User: The target is an MmcQ-like protein from Pseudomonadota, and the binder is a nanobody. What site does it cover?

Target sequence: MQLDRVKSYLLSKPEAVEVYPFDNRTAVFKVQGKMFALLTRYQAKGLLNLKCQPDHAIELRDVFEEVIPAYHMNKRHWNSVMYEGSLPDGEIECLIDHSYALVVKGMKKSIKEGLVLRHGEMAVYGSDIQER

Starting nanobody: QVQLQESGGGLVQPGGSLRLSCAASGGSLGNYTMSWVRQAPGEGREWVSSIFRDGGIAFYADSVKGRFTIARDNVKNTLYLLMDSLKSDDTAVYYCAKAGRIYKVETYEHWGQGTQVTVSS

Computed backbone of the complex, before any changes:
Amino acid sequence: MQLDRVKSYLLSKPEAVEVYPFDNRTAVFKVQGKMFALLTRYQAKGLLNLKCQPDHAIELRDVFEEVIPAYHMNKRHWNSVMYEGSLPDGEIECLIDHSYALVVKGMKKSIKEGLVLRHGEMAVYGSDIQER
Amino acid sequence: QVQLQESGGGLVQPGGSLRLSCAASGGSLGNYTMSWVRQAPGEGREWVSSIFRDGGIAFYADSVKGRFTIARDNVKNTLYLLMDSLKSDDTAVYYCAKAGRIYKVETYEHWGQGTQVTVSS
Repeated sequence: MQLDRVKSYLLSKPEAVEVYPFDNRTAVFKVQGKMFALLTRYQAKGLLNLKCQPDHAIELRDVFEEVIPAYHMNKRHWNSVMYEGSLPDGEIECLIDHSYALVVKGMKKSIKEGLVLRHGEMAVYGSDIQER
Repeated sequence: QVQLQESGGGLVQPGGSLRLSCAASGGSLGNYTMSWVRQAPGEGREWVSSIFRDGGIAFYADSVKGRFTIARDNVKNTLYLLMDSLKSDDTAVYYCAKAGRIYKVETYEHWGQGTQVTVSS
């Protein structure tokens, strides 16, 4: 998957914004002030850092060669995805959706209900919708 | 050592439904990412679906998305594949296995003996 396509998909998430809080090359993607993705490079490789439940983060690393412990971030809740490798675009998009949904699920009730009201449950949570 | 036994295959008409089961003995499925893989006559093995240890994340081949559902019951030590809207192209022997790398079926272990699914009018 190419960088411009990765950024386009990240910005397609409801109310996603791209910011540069550390330097002029590390793109951070936020929703309602919370980071759900980070684009960086390491040794000429593009890395996409995504949030994940700790047990799922480990399992993703076991089953996908392109998924490794997060570079420069909390390795328990974050993975790095080598998005330029052989992982299908649809799977990278699913991992982005999962990170976004997880971040929104951790928000205050009024904020996440507002997001759902403005955009719909499918746009916010995708197929990962689970009732409480 | 874990042993897997598939069941629930059979002959079904196009548009029909089947539920496959994969019973495990000699060990627990709860520590494994599990997959369904199918093999049509004269073809290689084709990955169908995988499910994470807790059942919380599942993946599907494009050819079966929206029609098949993978599920697991770790208390009953059983993996399932619910197949709806079956097509003739779904005719194959269906295997369950412990996944290695999801898209690399050569890394899979503990293969069952398979169950035949035939979709024909």

Model: A mostly helical patch, where the target's hydrophobic Leu60, Val63 and Phe64 lie among His56 and the acidic Glu59, Asp62, Glu65 and Glu91. Numbering is sequential along each chain, not by an antibody scheme. Every structure here is computed, and every outcome comes from a predicted interface score, not a measurement.

User: What does R101Y do in CDR3?

Model: Arg101 hydrogen-bonds to the backbone of target Arg61 and Asp62 and rests against Asp62, Val63 and Glu65. The variant ranks about level, so the starting design remains the parent, the best so far. Tyrosine loses the hydrogen bonds but adds target Phe64, perhaps an even trade.

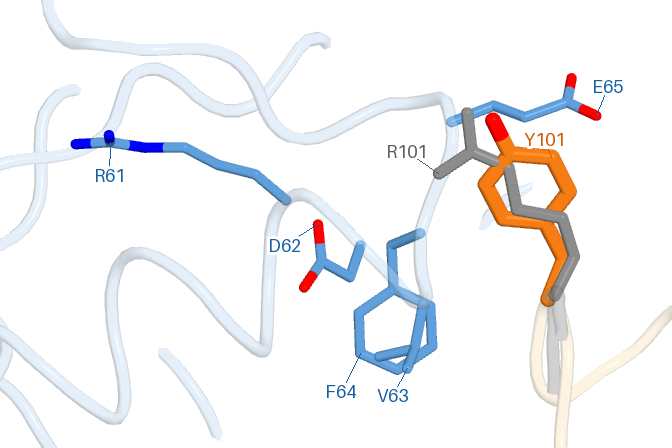
R101Y, with the old side chain gray, the new one orange and target Arg61 to Glu65 blue. The close-ups each come from a single predicted structure, whose polar contacts are dashed; the description keeps to bonds found in a majority of the models.

User: And F52L in CDR2?

Model: Phe52 touches target His56, Glu59, Leu60 and Val63. Leucine ranks better, making this the parent. It gives up Val63, while binder Phe59 gains Leu60, so a smaller hydrophobic residue may let its neighbor settle in.

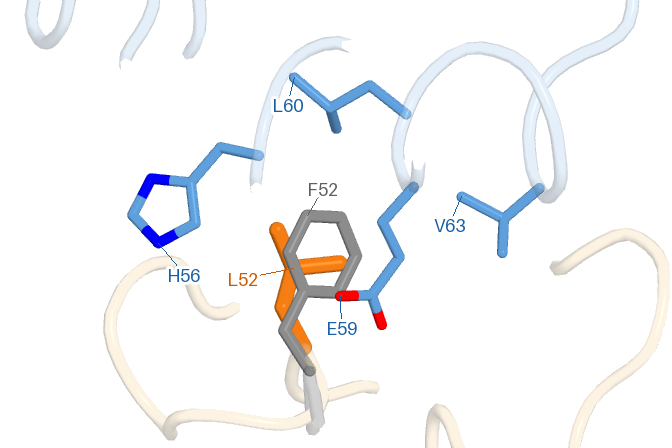
F52L beside target His56, Glu59, Leu60 and Val63.

User: What about L52Y with R101A?

Model: Leu52 contacts target His56, Glu59 and Leu60, and Arg101 holds the target backbone. The pair ranks far worse and is dropped. No reliable pose emerges; crowding or lost hydrogen bonds could be responsible.

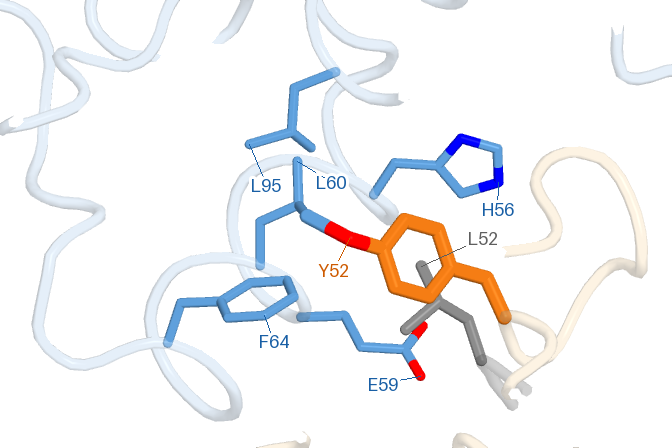
L52Y near target His56, Glu59, Leu60 and Phe64.

User: G56L, in CDR2?

Model: Gly56 only grazes target His56, His98 and Asp128. The ranking hardly moves, and the parent stays. Leucine leans on His56, apparently adding little.

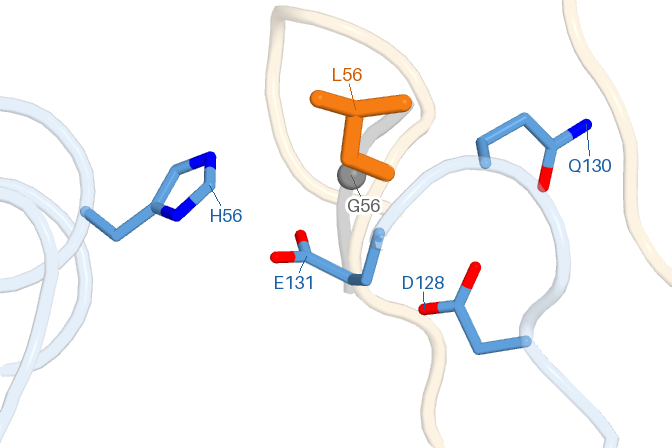
G56L near target His56, Asp128 and Glu131.

User: How does T33R fare in CDR1?

Model: Thr33 hydrogen-bonds to target Glu59 and touches Val63. Arginine brings a large predicted loss and is discarded. The binder's placement becomes uncertain; despite the nearby acids, arginine may be too long to fit.

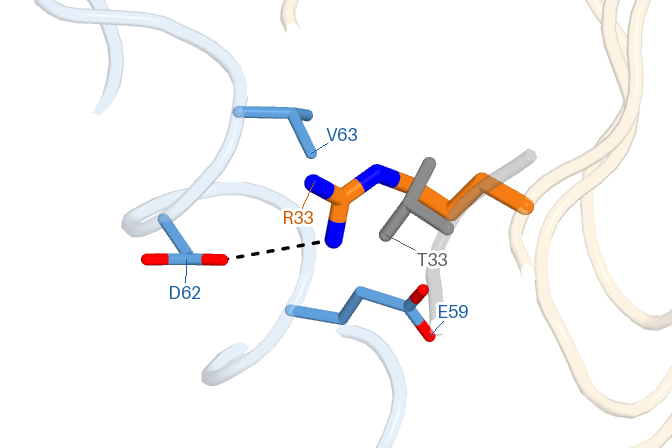
T33R beside target Glu59, Asp62 and Val63.

User: And L52T?

Model: Leu52 lies against target His56, Glu59 and Leu60. Threonine is far inferior by the score, so leucine stays. There is no dependable pose, possibly because a short polar residue cannot fill that space.

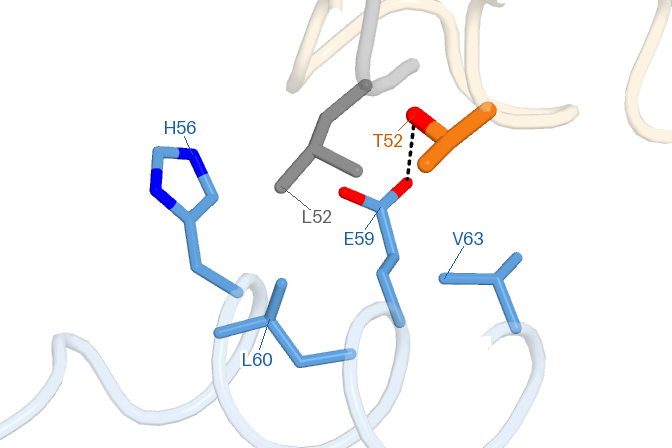
L52T beside target His56, Glu59, Leu60 and Val63.

User: What happens with R53Y in CDR2?

Model: Arg53 meets target Glu59 through packing, a backbone hydrogen bond and a salt bridge. The variant heavily underperforms in silico and is dropped. Tyrosine keeps all but the salt bridge, suggesting that this charge pairing matters.

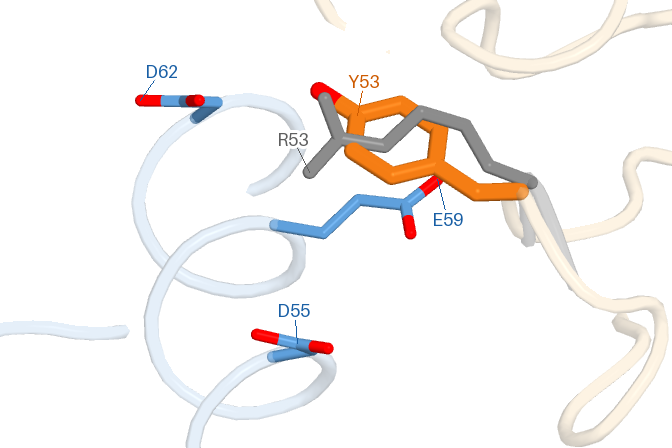
R53Y near target Asp55, Glu59 and Asp62.

User: L52H together with I102E?

Model: Leu52 touches target His56, Glu59 and Leu60; Ile102, in CDR3, covers target Val63 and Phe64 and shares a backbone hydrogen bond with Val63. The variant ranks far worse, leaving the parent unchanged. It has no trustworthy pose. Polar groups probably suit these hydrophobic contacts poorly, though neither replacement is isolated.

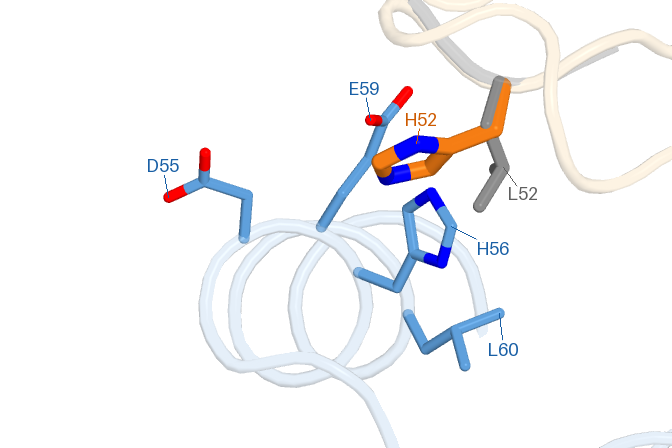
L52H laid onto the parent's pose, near target His56, Glu59 and Leu60.

User: R53K with F59D?

Model: Arg53 pairs with target Glu59, while CDR2's Phe59 spans target Leu60, Phe64, Glu91, Cys94 and Leu95. The combination is predicted to impair binding severely and is rejected. Its pose is unresolved. Aspartate would bring negative charge to a greasy patch beside Glu91, but lysine may also contribute.

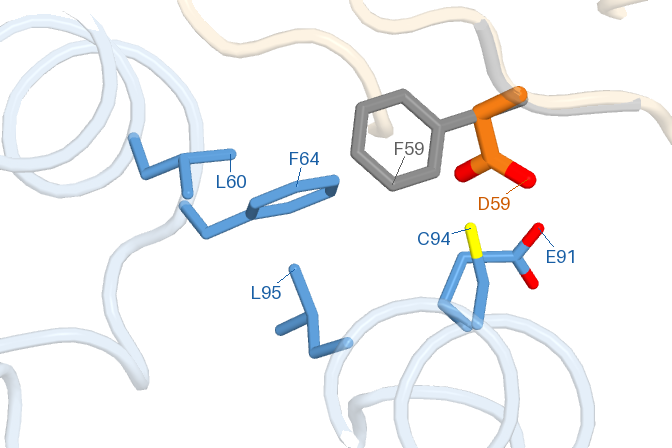
F59D laid onto the parent's pose, near target Leu60, Phe64, Glu91 and Leu95.

User: What about Y103L in CDR3?

Model: Tyr103 touches target Phe64, Pro88 and Glu91, hydrogen-bonding to the last. The variant outperforms the parent in silico and takes its place. Leucine keeps only Phe64 and Pro88. The contacts don't explain the gain, though a smaller residue may fit more easily.

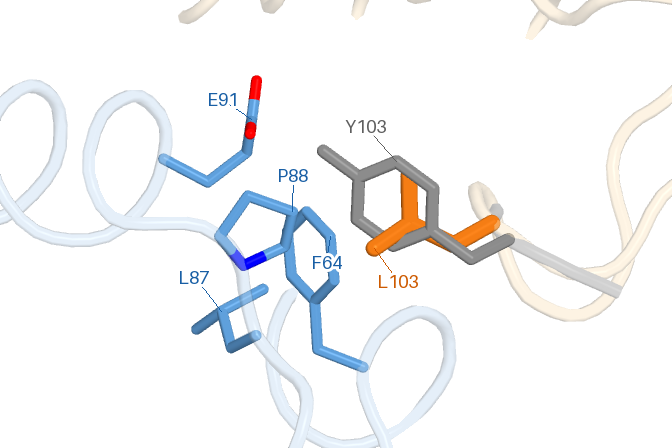
Y103L beside target Phe64, Leu87, Pro88 and Glu91.

User: And I57L in CDR2?

Model: Ile57 sits against target His56 and His98. The predicted loss is large, so isoleucine stays. Leucine keeps both partners, binder Lys65 gains a hydrogen bond to target Gly90's backbone, and binder Leu103 reaches target Leu87. None of that explains the loss; isoleucine's branching may matter.

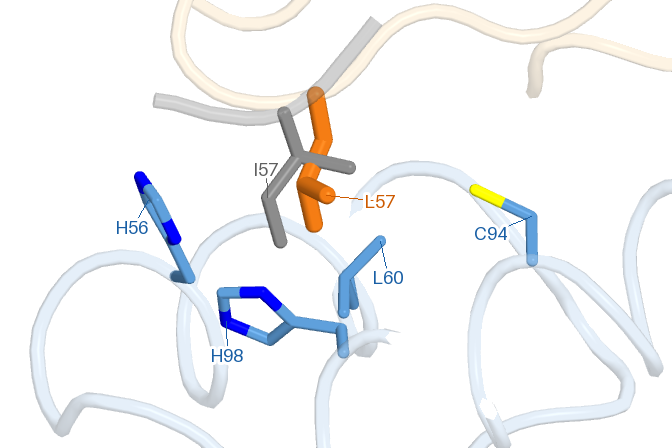
I57L near target His56, Leu60, Cys94 and His98.

User: A58P, next along?

Model: Ala58 just brushes target Cys94. Proline ranks worse and is not kept. It skims Cys94 and target Asp128, and the same Gly90 and Leu87 contacts appear. However, binder Leu52 and Asp54 lose target His56, and binder Asp62 nears the like-charged target Glu91. Proline's rigid backbone may shift the loop.

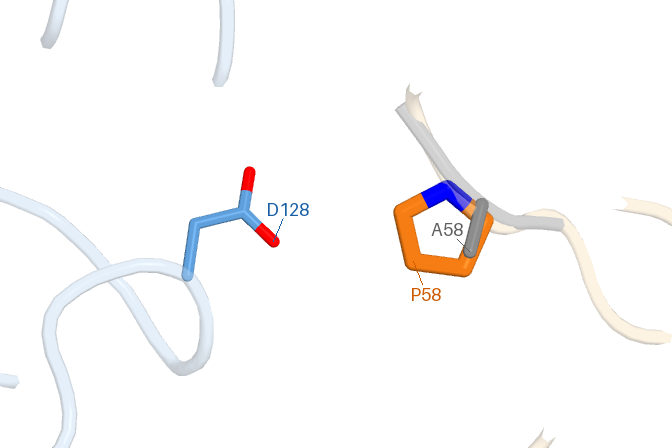
A58P near target Asp128.

User: What does R53K do alone?

Model: Arg53 forms the salt bridge to target Glu59. Lysine ranks far worse, so arginine remains. Packing and the backbone hydrogen bond survive, but the bridge disappears, and binder Leu52 and Asp54 lose target His56. Positive charge seems insufficient without arginine's reach and shape.

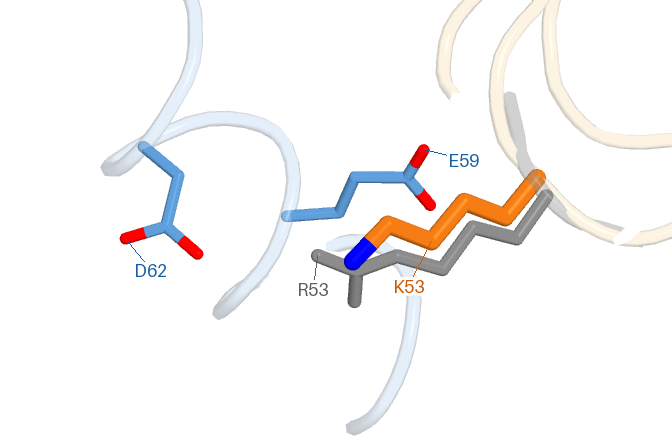
R53K beside target Glu59 and Asp62.

User: And R101E?

Model: Arg101 bonds to the backbone of target Arg61 and Asp62 and touches Val63 and Glu65. Glutamate is far inferior by the score and is discarded. No convincing pose forms. Since tyrosine is tolerated here, repulsion from the target's acids is a likelier cause than lost hydrogen bonds alone.

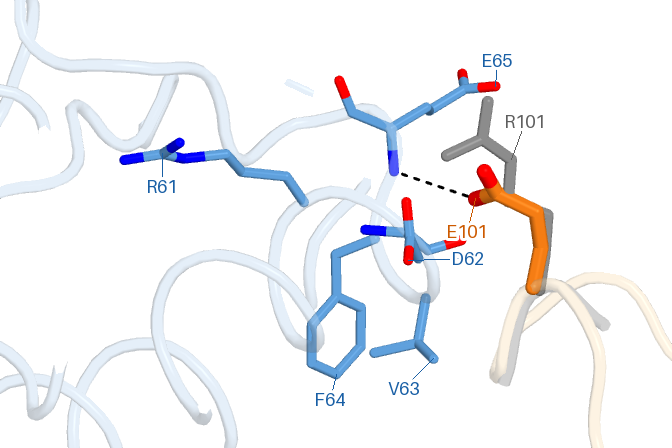
R101E beside target Arg61 to Glu65.

User: How about G56F?

Model: Gly56 lightly touches target His56 and Asp128. The result is roughly a tie, and the parent stays. Phenylalanine rests on His56 as leucine does, suggesting room for bulk but little reward.

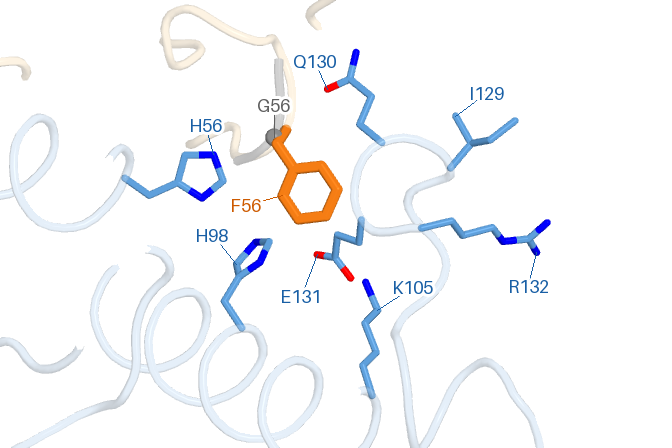
G56F near target His56, His98, Lys105 and Glu131.

User: T33N with R53V?

Model: Thr33 and Arg53 both hydrogen-bond to target Glu59, and Arg53 adds its salt bridge. This variant greatly underperforms in silico and is dropped. The pose changes, with neither new residue in steady contact. Losing the hold on Glu59 is the likely cause, though the replacements' shares are unknown.

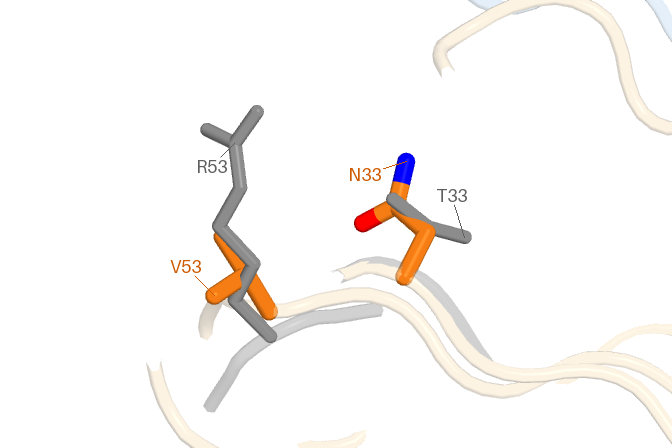
T33N and R53V, with the old binder laid onto the new pose and no target residue close enough to draw.

User: And N31S with L103H?

Model: Asn31, in CDR1, has no stable target contact, and Leu103 touches target Phe64 and Pro88. Together the replacements are predicted to improve binding, and both are kept. Ser31 also lacks stable contact, while His103 retains both partners and restores the hydrogen bond to target Glu91. That bond plausibly helps, but neither replacement is tested alone.

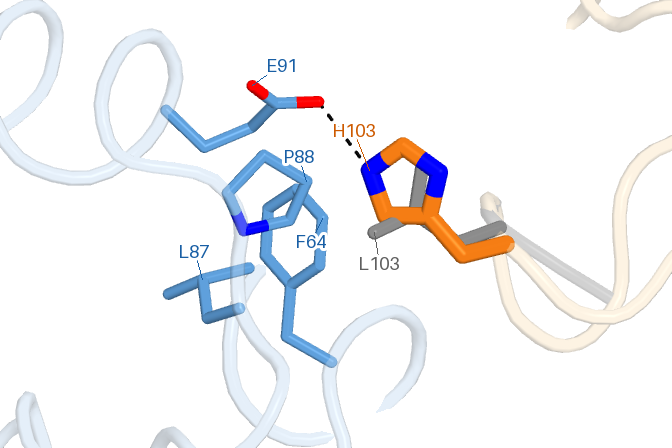
L103H beside target Phe64, Leu87, Pro88 and Glu91.

User: Which design is best overall?

Model: That variant, which differs from the start by N31S, F52L and Y103H. It ranks far better than the starting nanobody, with a confidently predicted interface.

Final sequence: QVQLQESGGGLVQPGGSLRLSCAASGGSLGSYTMSWVRQAPGEGREWVSSILRDGGIAFYADSVKGRFTIARDNVKNTLYLLMDSLKSDDTAVYYCAKAGRIHKVETYEHWGQGTQVTVSS

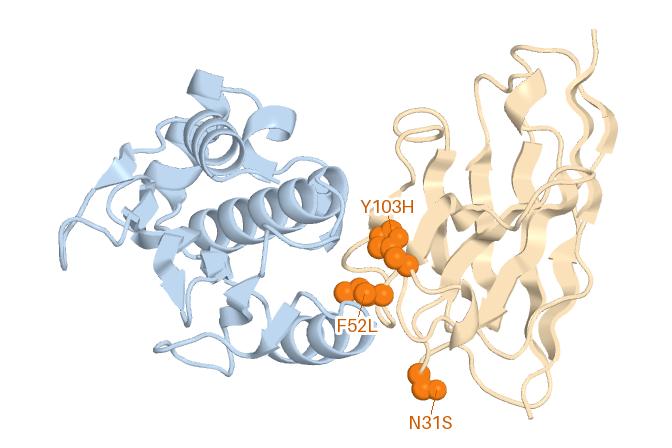
The final complex, with the target pale blue, the binder pale orange and side chains that differ from the start as orange spheres.

User: So what does this target want from a binder?

Model: The predictions favor closely fitted hydrophobic residues bordered by polar partners for the target's acids. Binder Thr33 and Arg53 hold target Glu59, while binder Asp54 and Ile57 meet target His56. Binder Leu52, Phe59 and Ile102 cover the target's Leu60, Val63 and Phe64, although Phe59 and Ile102 are only replaced in pairs. In CDR3, position 101 accepts arginine or tyrosine, and Lys104, never varied, pairs with target Glu65. Position 103 seems to prefer something smaller than tyrosine, perhaps able to hydrogen-bond to target Glu91.

On the binder, the predictions disfavor arginine at 33, threonine at 52, proline at 58 and glutamate at 101, and extra bulk at 56 earns little. Even the conservative R53K and I57L bring large predicted losses, so side-chain shape appears to matter alongside charge and hydrophobicity.